# Mutating an antibody Fv against a Bacillales DNA methyltransferase

The target is a DNA methyltransferase from Bacillales, or possibly one domain of it: MDEELRESILGALEQVIDPELGIDIVNLGLVYDLDLDDSGKCTVTMTLTAMGCPLAGVIVDQVQTALRDLPEVKETEVNIVWNPPWSKDRLSRYAKIALGIS

The starting Fv, numbered sequentially along each chain, is: VH: QVQLVQSGAEVKKPGASVKVSCKASGYTFEDYDMHWVRQAPGQGLEWMGRILLVIGIAKYAPRLQDRVTMTRDTSTSTVYMELSSLRSEDTAVYYCARYEDGGPGLAYWGQGTTVTVSS VL: DVVMTQSPLSLPVTLGQPASISCKSSQSLQLSSGTNYLNWFQQRPGQSPRRLIYEASNRASGVPDRFSGSGSGTDFTLKISRVEAEDVGVYYCMQVSTVPYTFGQGTRLEIK

None of these binders has been made or assayed, so every structure and outcome is a computed prediction.

Step 1. Is VH L52I a gain, a loss, or a wash? Result: a predicted loss. In the starting design, VH Leu52 in CDR-H2 rests against target Thr49. With isoleucine there, the complex cannot be modelled reliably, so we have no new contacts to inspect. The two residues are equal in size and both hydrophobic, but isoleucine branches nearer the backbone, which suggests that shape matters at this position. The starting Fv remains our working design.

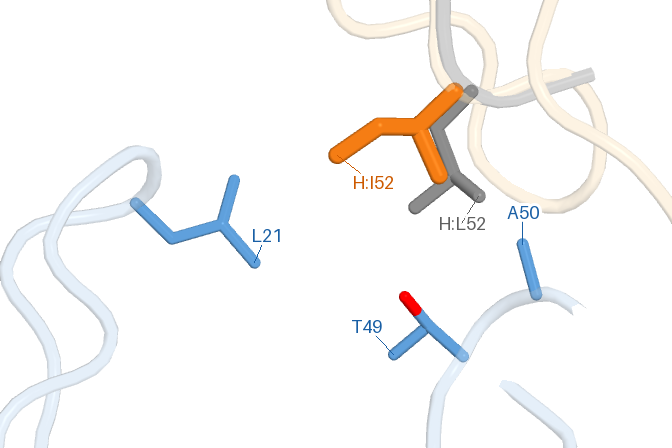
VH L52I is shown beside target Leu21, Thr49 and Ala50, with the old side chain in gray, the new one in orange and the target's residues in blue. In every panel, a dashed line is a polar contact in that particular model; the text counts only contacts that most of the models share.

Step 2. Would VH Y32W together with VH I55L hurt the binder's grip on the target? Result: no, binding is expected to hold steady. In CDR-H1, tryptophan lies against target Met51 as tyrosine does. In CDR-H2, leucine keeps isoleucine's contacts with target Trp86, Lys88 and Ile101. Elsewhere, VL Val96 loses touch with target Pro54. Each mutation preserves the character of its side chain, which may be why the pair is tolerated, though opposing effects could also cancel. Neither is kept.

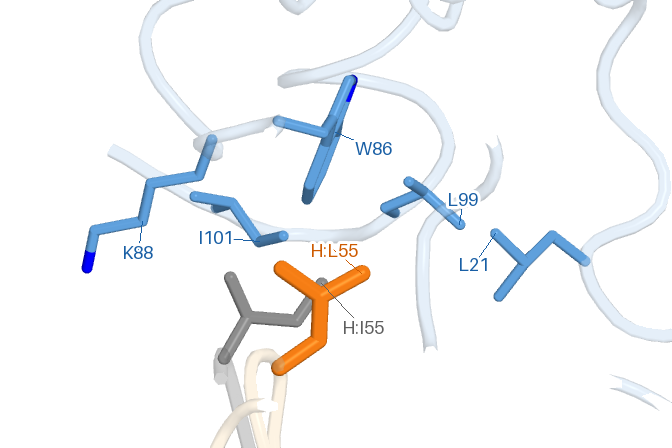
VH I55L is shown among target Leu21, Trp86, Lys88, Leu99 and Ile101.

Step 3. Would a variant carrying VH D31S and VH G102S bind less well than the working design? Result: no, it is predicted to bind about as well. VH Asp31 in CDR-H1 touches target Met51, and their backbones are hydrogen bonded. Serine gives up the packing in this model but keeps the bond, which needs no particular side chain. VH position 102, in CDR-H3, has no consistent contact with the target as either glycine or serine. The working design is unchanged.

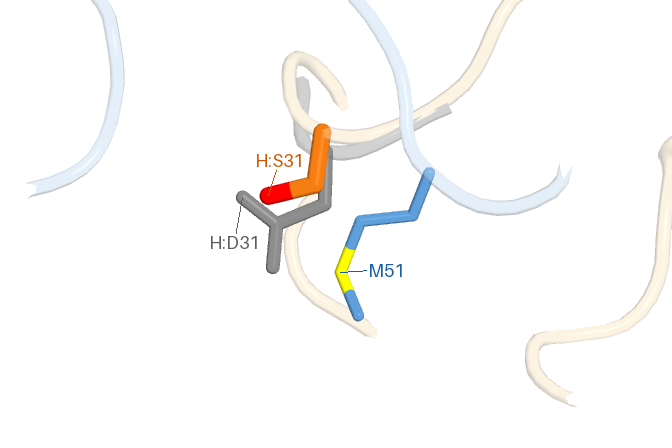
VH D31S is shown next to target Met51.

Step 4. How does VH E100N alter the interaction between binder and target? Result: the modelled interaction is essentially unaltered. VH Glu100 in CDR-H3 only grazes target Gly52, and asparagine does the same. Shortening the side chain and removing its charge seems to matter little where there is so little contact. We leave the glutamate in place.

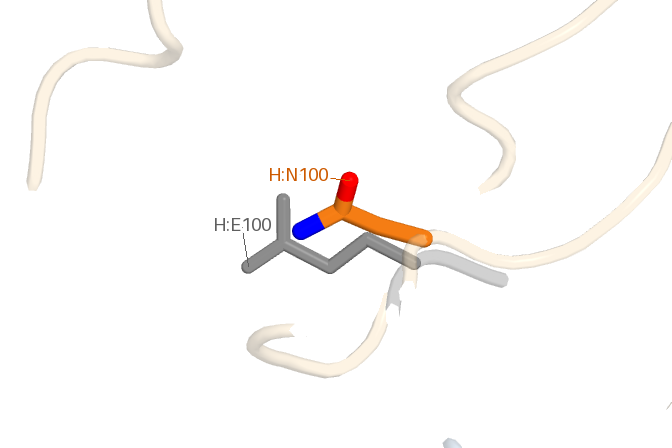
VH E100N is shown with no target residue near enough to be drawn.

Step 5. Does VL S32H disrupt the binder's association with the target? Result: yes, the predicted association is weaker. VL Ser32 in CDR-L1 hydrogen bonds to Asp61 on a target helix, a natural pairing of hydroxyl and carboxylate. The histidine variant yields no trustworthy structure, so its contacts are unknown. Perhaps a rigid ring so near the backbone is hard to seat while keeping a bond to that aspartate. The serine stays.

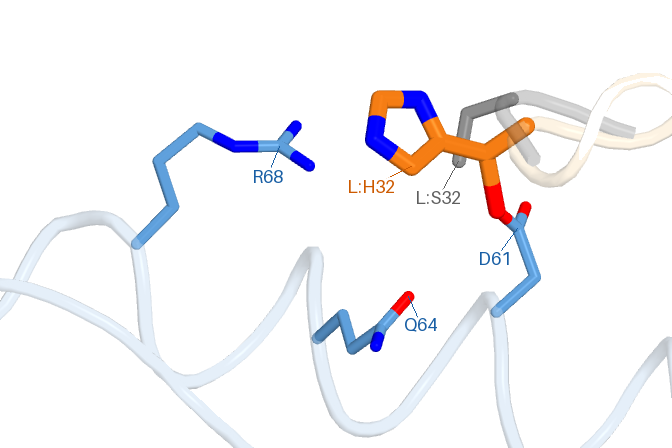
VL S32H is shown with target Asp61, Gln64 and Arg68.

Step 6. What happens to affinity when VL Y37L is introduced? Result: predicted affinity rises. VL Tyr37 in CDR-L1 lies against target Pro54 and Val58 and hydrogen bonds to the backbone of target Gly57. Leucine cannot make that bond and only brushes the proline and valine. The contacts therefore do not explain the gain. One possibility is that a smaller side chain lets the surrounding loops settle more comfortably on the target. VL Y37L enters the working design.

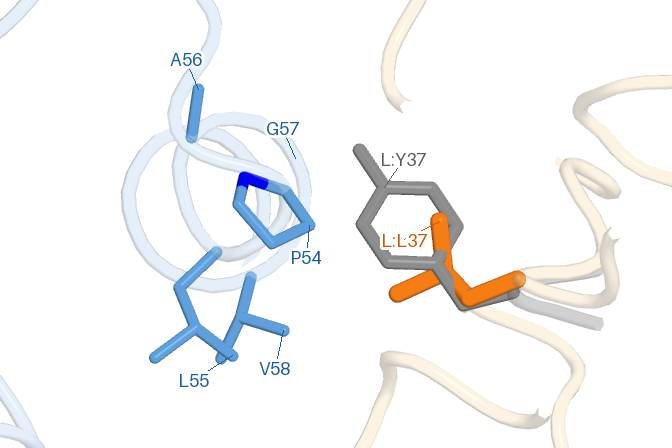
VL Y37L is shown beside the target stretch from Pro54 to Val58.

Step 7. Where would you place VH D31N: gain, loss, or wash? Result: a wash, by prediction. Asparagine has nearly the shape of aspartate without the charge, and it retains both the backbone hydrogen bond and the packing with target Met51. The negative charge at VH position 31 thus appears dispensable. The mutation is not carried forward.

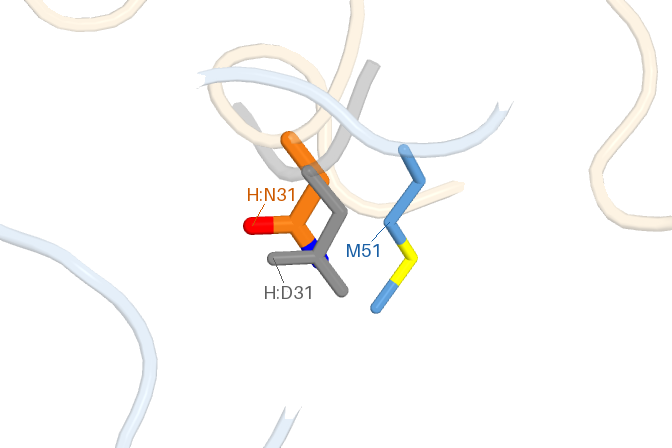
VH D31N is shown next to target Met51.

Step 8. Would VH D31S, this time alone, loosen the binder's grip? Result: no, computed binding holds steady. Here serine keeps both the backbone bond to target Met51 and the packing against it. Aspartate, asparagine and serine all fare alike, so the useful part of this residue is probably its main chain. The working design retains aspartate.

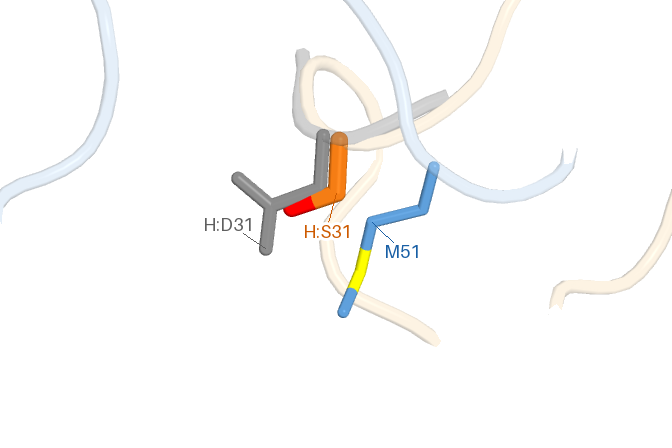
VH D31S is shown alongside target Met51.

Step 9. Would the VL S32R variant bind less well than the working design? Result: no, about as well in the prediction. In the working design, VL Ser32 hydrogen bonds to target Asp61 through both its backbone and its side chain. Arginine keeps the backbone bond, trades the other for a bond to target Gln64, and lies along target Gln64 and Arg68. That also brings its positive charge close to target Arg68, and the repulsion may offset the new contacts. Since arginine fits, size alone is unlikely to explain the histidine result. We keep serine.

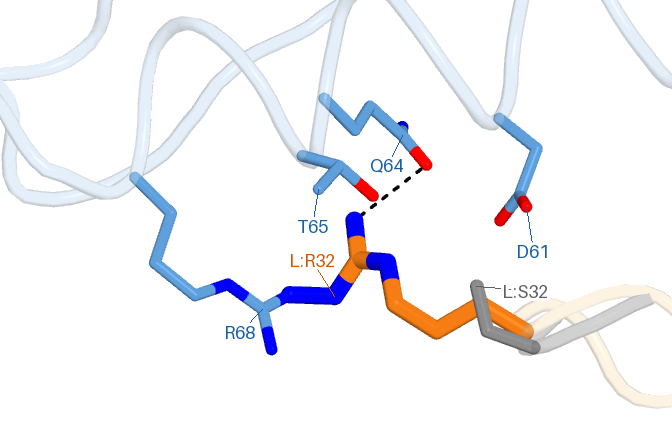
VL S32R is shown with target Asp61, Gln64, Thr65 and Arg68.

Step 10. How does VH Y99F change the interaction with the target? Result: the predicted interaction is enhanced. VH Tyr99 in CDR-H3 sits against Gly52 and Pro54 in a target loop, and phenylalanine keeps the same partners. The ring appears sufficient for this packing. Removing the hydroxyl may spare the cost of partly burying a polar group in this setting, although the contacts themselves show no difference. VH Y99F joins VL Y37L in the working design.

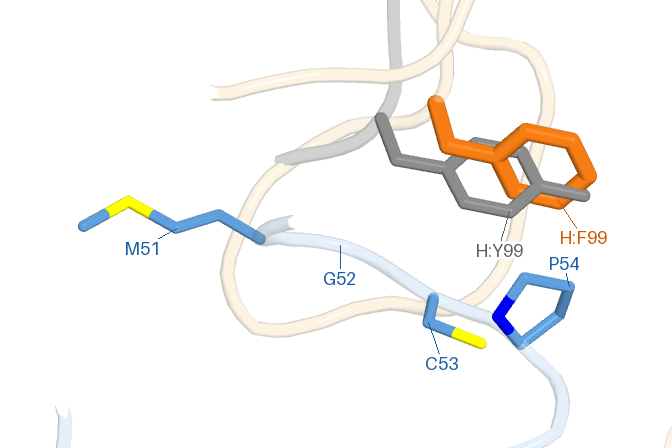
VH Y99F is shown against target Met51, Gly52, Cys53 and Pro54.

Step 11. Do VH D33K and VL S97F together disrupt association with the target? Result: yes, the modelled association is much weaker. VH Asp33 in CDR-H1 sits near the like charge of target Glu20, and lysine turns that into a salt bridge. In CDR-L3, VL Ser97 skims target Leu55 and Val58, while phenylalanine skims only the leucine. Now look at the neighbours. VH Glu100 gains contact with target Gly52 and VH Asp101 with target Pro54, but VH Phe99 and VH Pro104 both come off that proline, and VL Tyr101 loses its hydrogen bond to target Glu20. The salt bridge apparently cannot pay for this rearrangement. We cannot assign the loss to either mutation alone, and both are dropped.

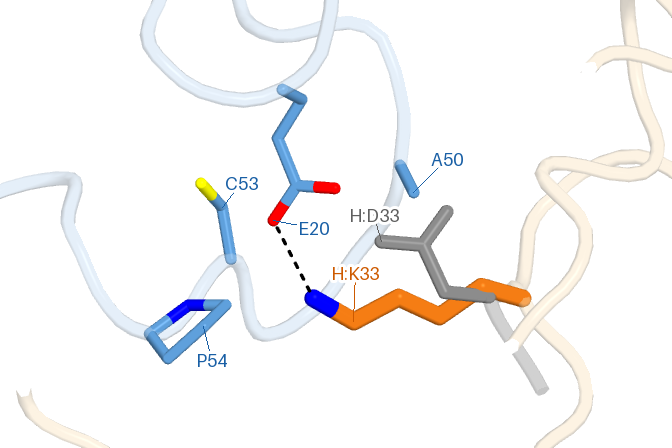
VH D33K is shown with target Glu20, Ala50, Cys53 and Pro54.

Step 12. What happens to affinity when the binder takes on VL V96W? Result: predicted affinity falls sharply. VL Val96 in CDR-L3 touches target Pro54. Tryptophan does too, but VH Pro104 loses its own contact with that residue. Side chains from both VH and VL converge on the target proline, so a bulky indole probably crowds a space that valine fits. The working design keeps valine.

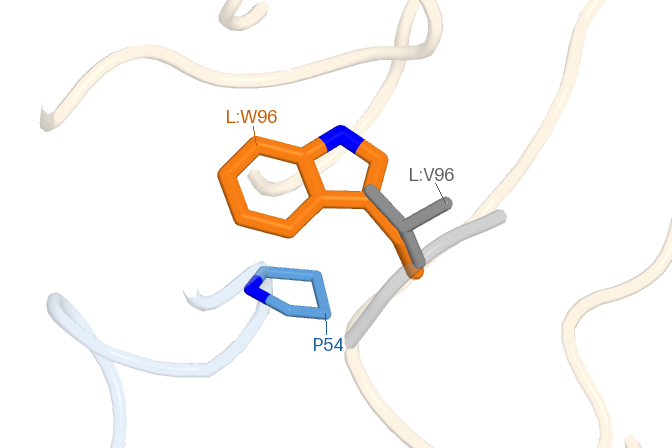
VL V96W is shown beside target Pro54.

Step 13. Gain, loss, or wash for VH F99Y combined with VH L106F? Result: a predicted gain. The restored VH Tyr99 contacts target Cys53 as well as Gly52 and Pro54. VH position 106, in CDR-H3, makes no lasting contact with the target as leucine or as phenylalanine. Elsewhere, VH Tyr32 now reaches target Gly52 and VH His35 meets target Pro54, while VH Pro104 leaves it. Recall that tyrosine trails phenylalanine in step 10, with VH Leu106 present. The new variant differs from that earlier tyrosine design only by VH L106F, which points to VH Phe106 as the helpful change, perhaps by adjusting how the loops are supported. Both mutations pass into the working design.

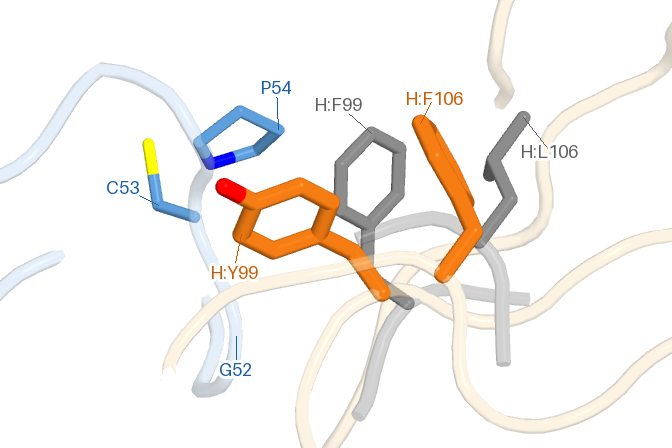
VH F99Y and VH L106F are shown with target Gly52, Cys53 and Pro54.

Step 14. Would VH D31V together with VH L52Q hurt the binder's grip? Result: yes, binding is predicted to weaken greatly. Valine keeps the backbone bond to target Met51 and adds packing that VH Asp31 lacks in the current working design. VH Leu52 nestles against target Leu21 and Thr49, and glutamine exchanges those contacts for a hydrogen bond to the threonine's backbone. VH Ile57 also picks up contact with target Leu21. Given the sensitivity seen in step 1, a polar amide in the leucine's hydrophobic seat is the likelier cause, but neither mutation is tested alone. Both are discarded.

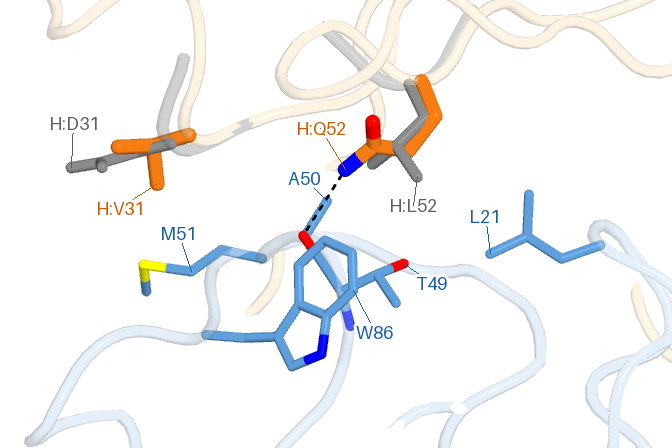
VH L52Q and VH D31V are shown with target Leu21, Thr49, Ala50, Met51 and Trp86.

Step 15. Would the VH K59N variant bind less well than the working design? Result: no, it is expected to bind about as well. VH Lys59 in CDR-H2 leans on target Glu20. Asparagine keeps that contact and adds a hydrogen bond to the glutamate's backbone. The bond may merely replace one with water, or make up for the removal of a positive charge near an acid. The lysine stays.

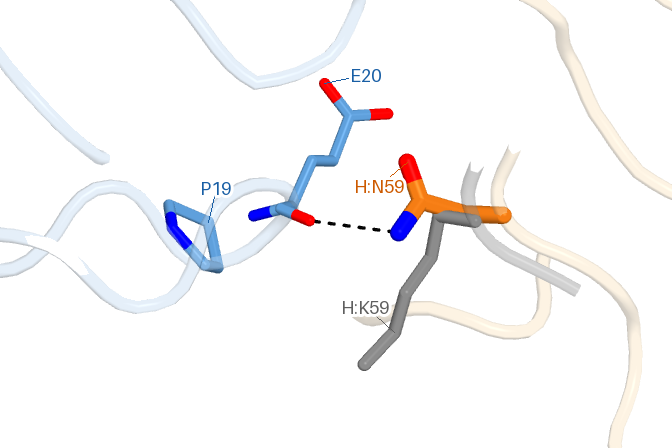
VH K59N is shown beside target Pro19 and Glu20.

The best design overall is the working design from step 13. It is predicted to bind far better than the starting Fv, and its interface is modelled with confidence. Because VH position 99 has returned to tyrosine, it differs from the start only by VL Y37L and VH L106F.

Its sequence is: VH: QVQLVQSGAEVKKPGASVKVSCKASGYTFEDYDMHWVRQAPGQGLEWMGRILLVIGIAKYAPRLQDRVTMTRDTSTSTVYMELSSLRSEDTAVYYCARYEDGGPGFAYWGQGTTVTVSS VL: DVVMTQSPLSLPVTLGQPASISCKSSQSLQLSSGTNLLNWFQQRPGQSPRRLIYEASNRASGVPDRFSGSGSGTDFTLKISRVEAEDVGVYYCMQVSTVPYTFGQGTRLEIK

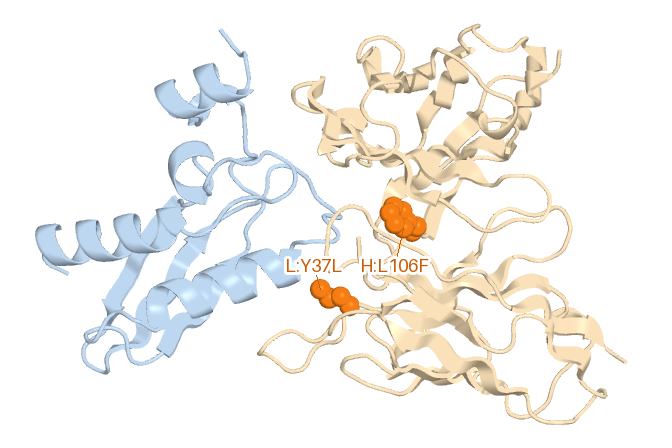
The whole final complex is shown with the target in pale blue, the binder in pale orange and the side chains changed by VL Y37L and VH L106F as orange spheres.

So what does this target want from a binder? The predictions favor a close but uncrowded fit around the target loop from Met51 to Leu55. Target Pro54 is the focus, surrounded by VH His35, VH Tyr99, VL Val96 and VL Tyr101. Either tyrosine or phenylalanine serves at VH position 99, while VL position 96 does much better with compact valine than with tryptophan. Along the same loop, an aromatic residue at VH position 32 covers target Met51, and VH position 31 bonds through its backbone and accepts several small polar side chains. The models also prefer leucine to tyrosine at VL position 37 and, alongside VH Tyr99, phenylalanine to leucine at VH position 106, although neither preferred residue has much direct contact with the target.

Around that centre, the favored design keeps CDR-H2 hydrophobic, with VH Leu52 on target Leu21 and Thr49, and with VH Val54, Ile55 and Ile57 across the patch formed by target Trp86, Leu99 and Ile101. The target's acids have polar partners: Glu20 takes a salt bridge from VH Arg50 and a hydrogen bond from VL Tyr101, and Asp61 bonds to VL Ser32, next to where VL Leu31 lies on the helix. The predictions argue against isoleucine at VH position 52, histidine at VL position 32 and tryptophan at VL position 96, and against pairing VH D33K with VL S97F or VH D31V with VH L52Q. In these models, a new salt bridge or hydrogen bond is a poor trade when the existing packing is lost along the way.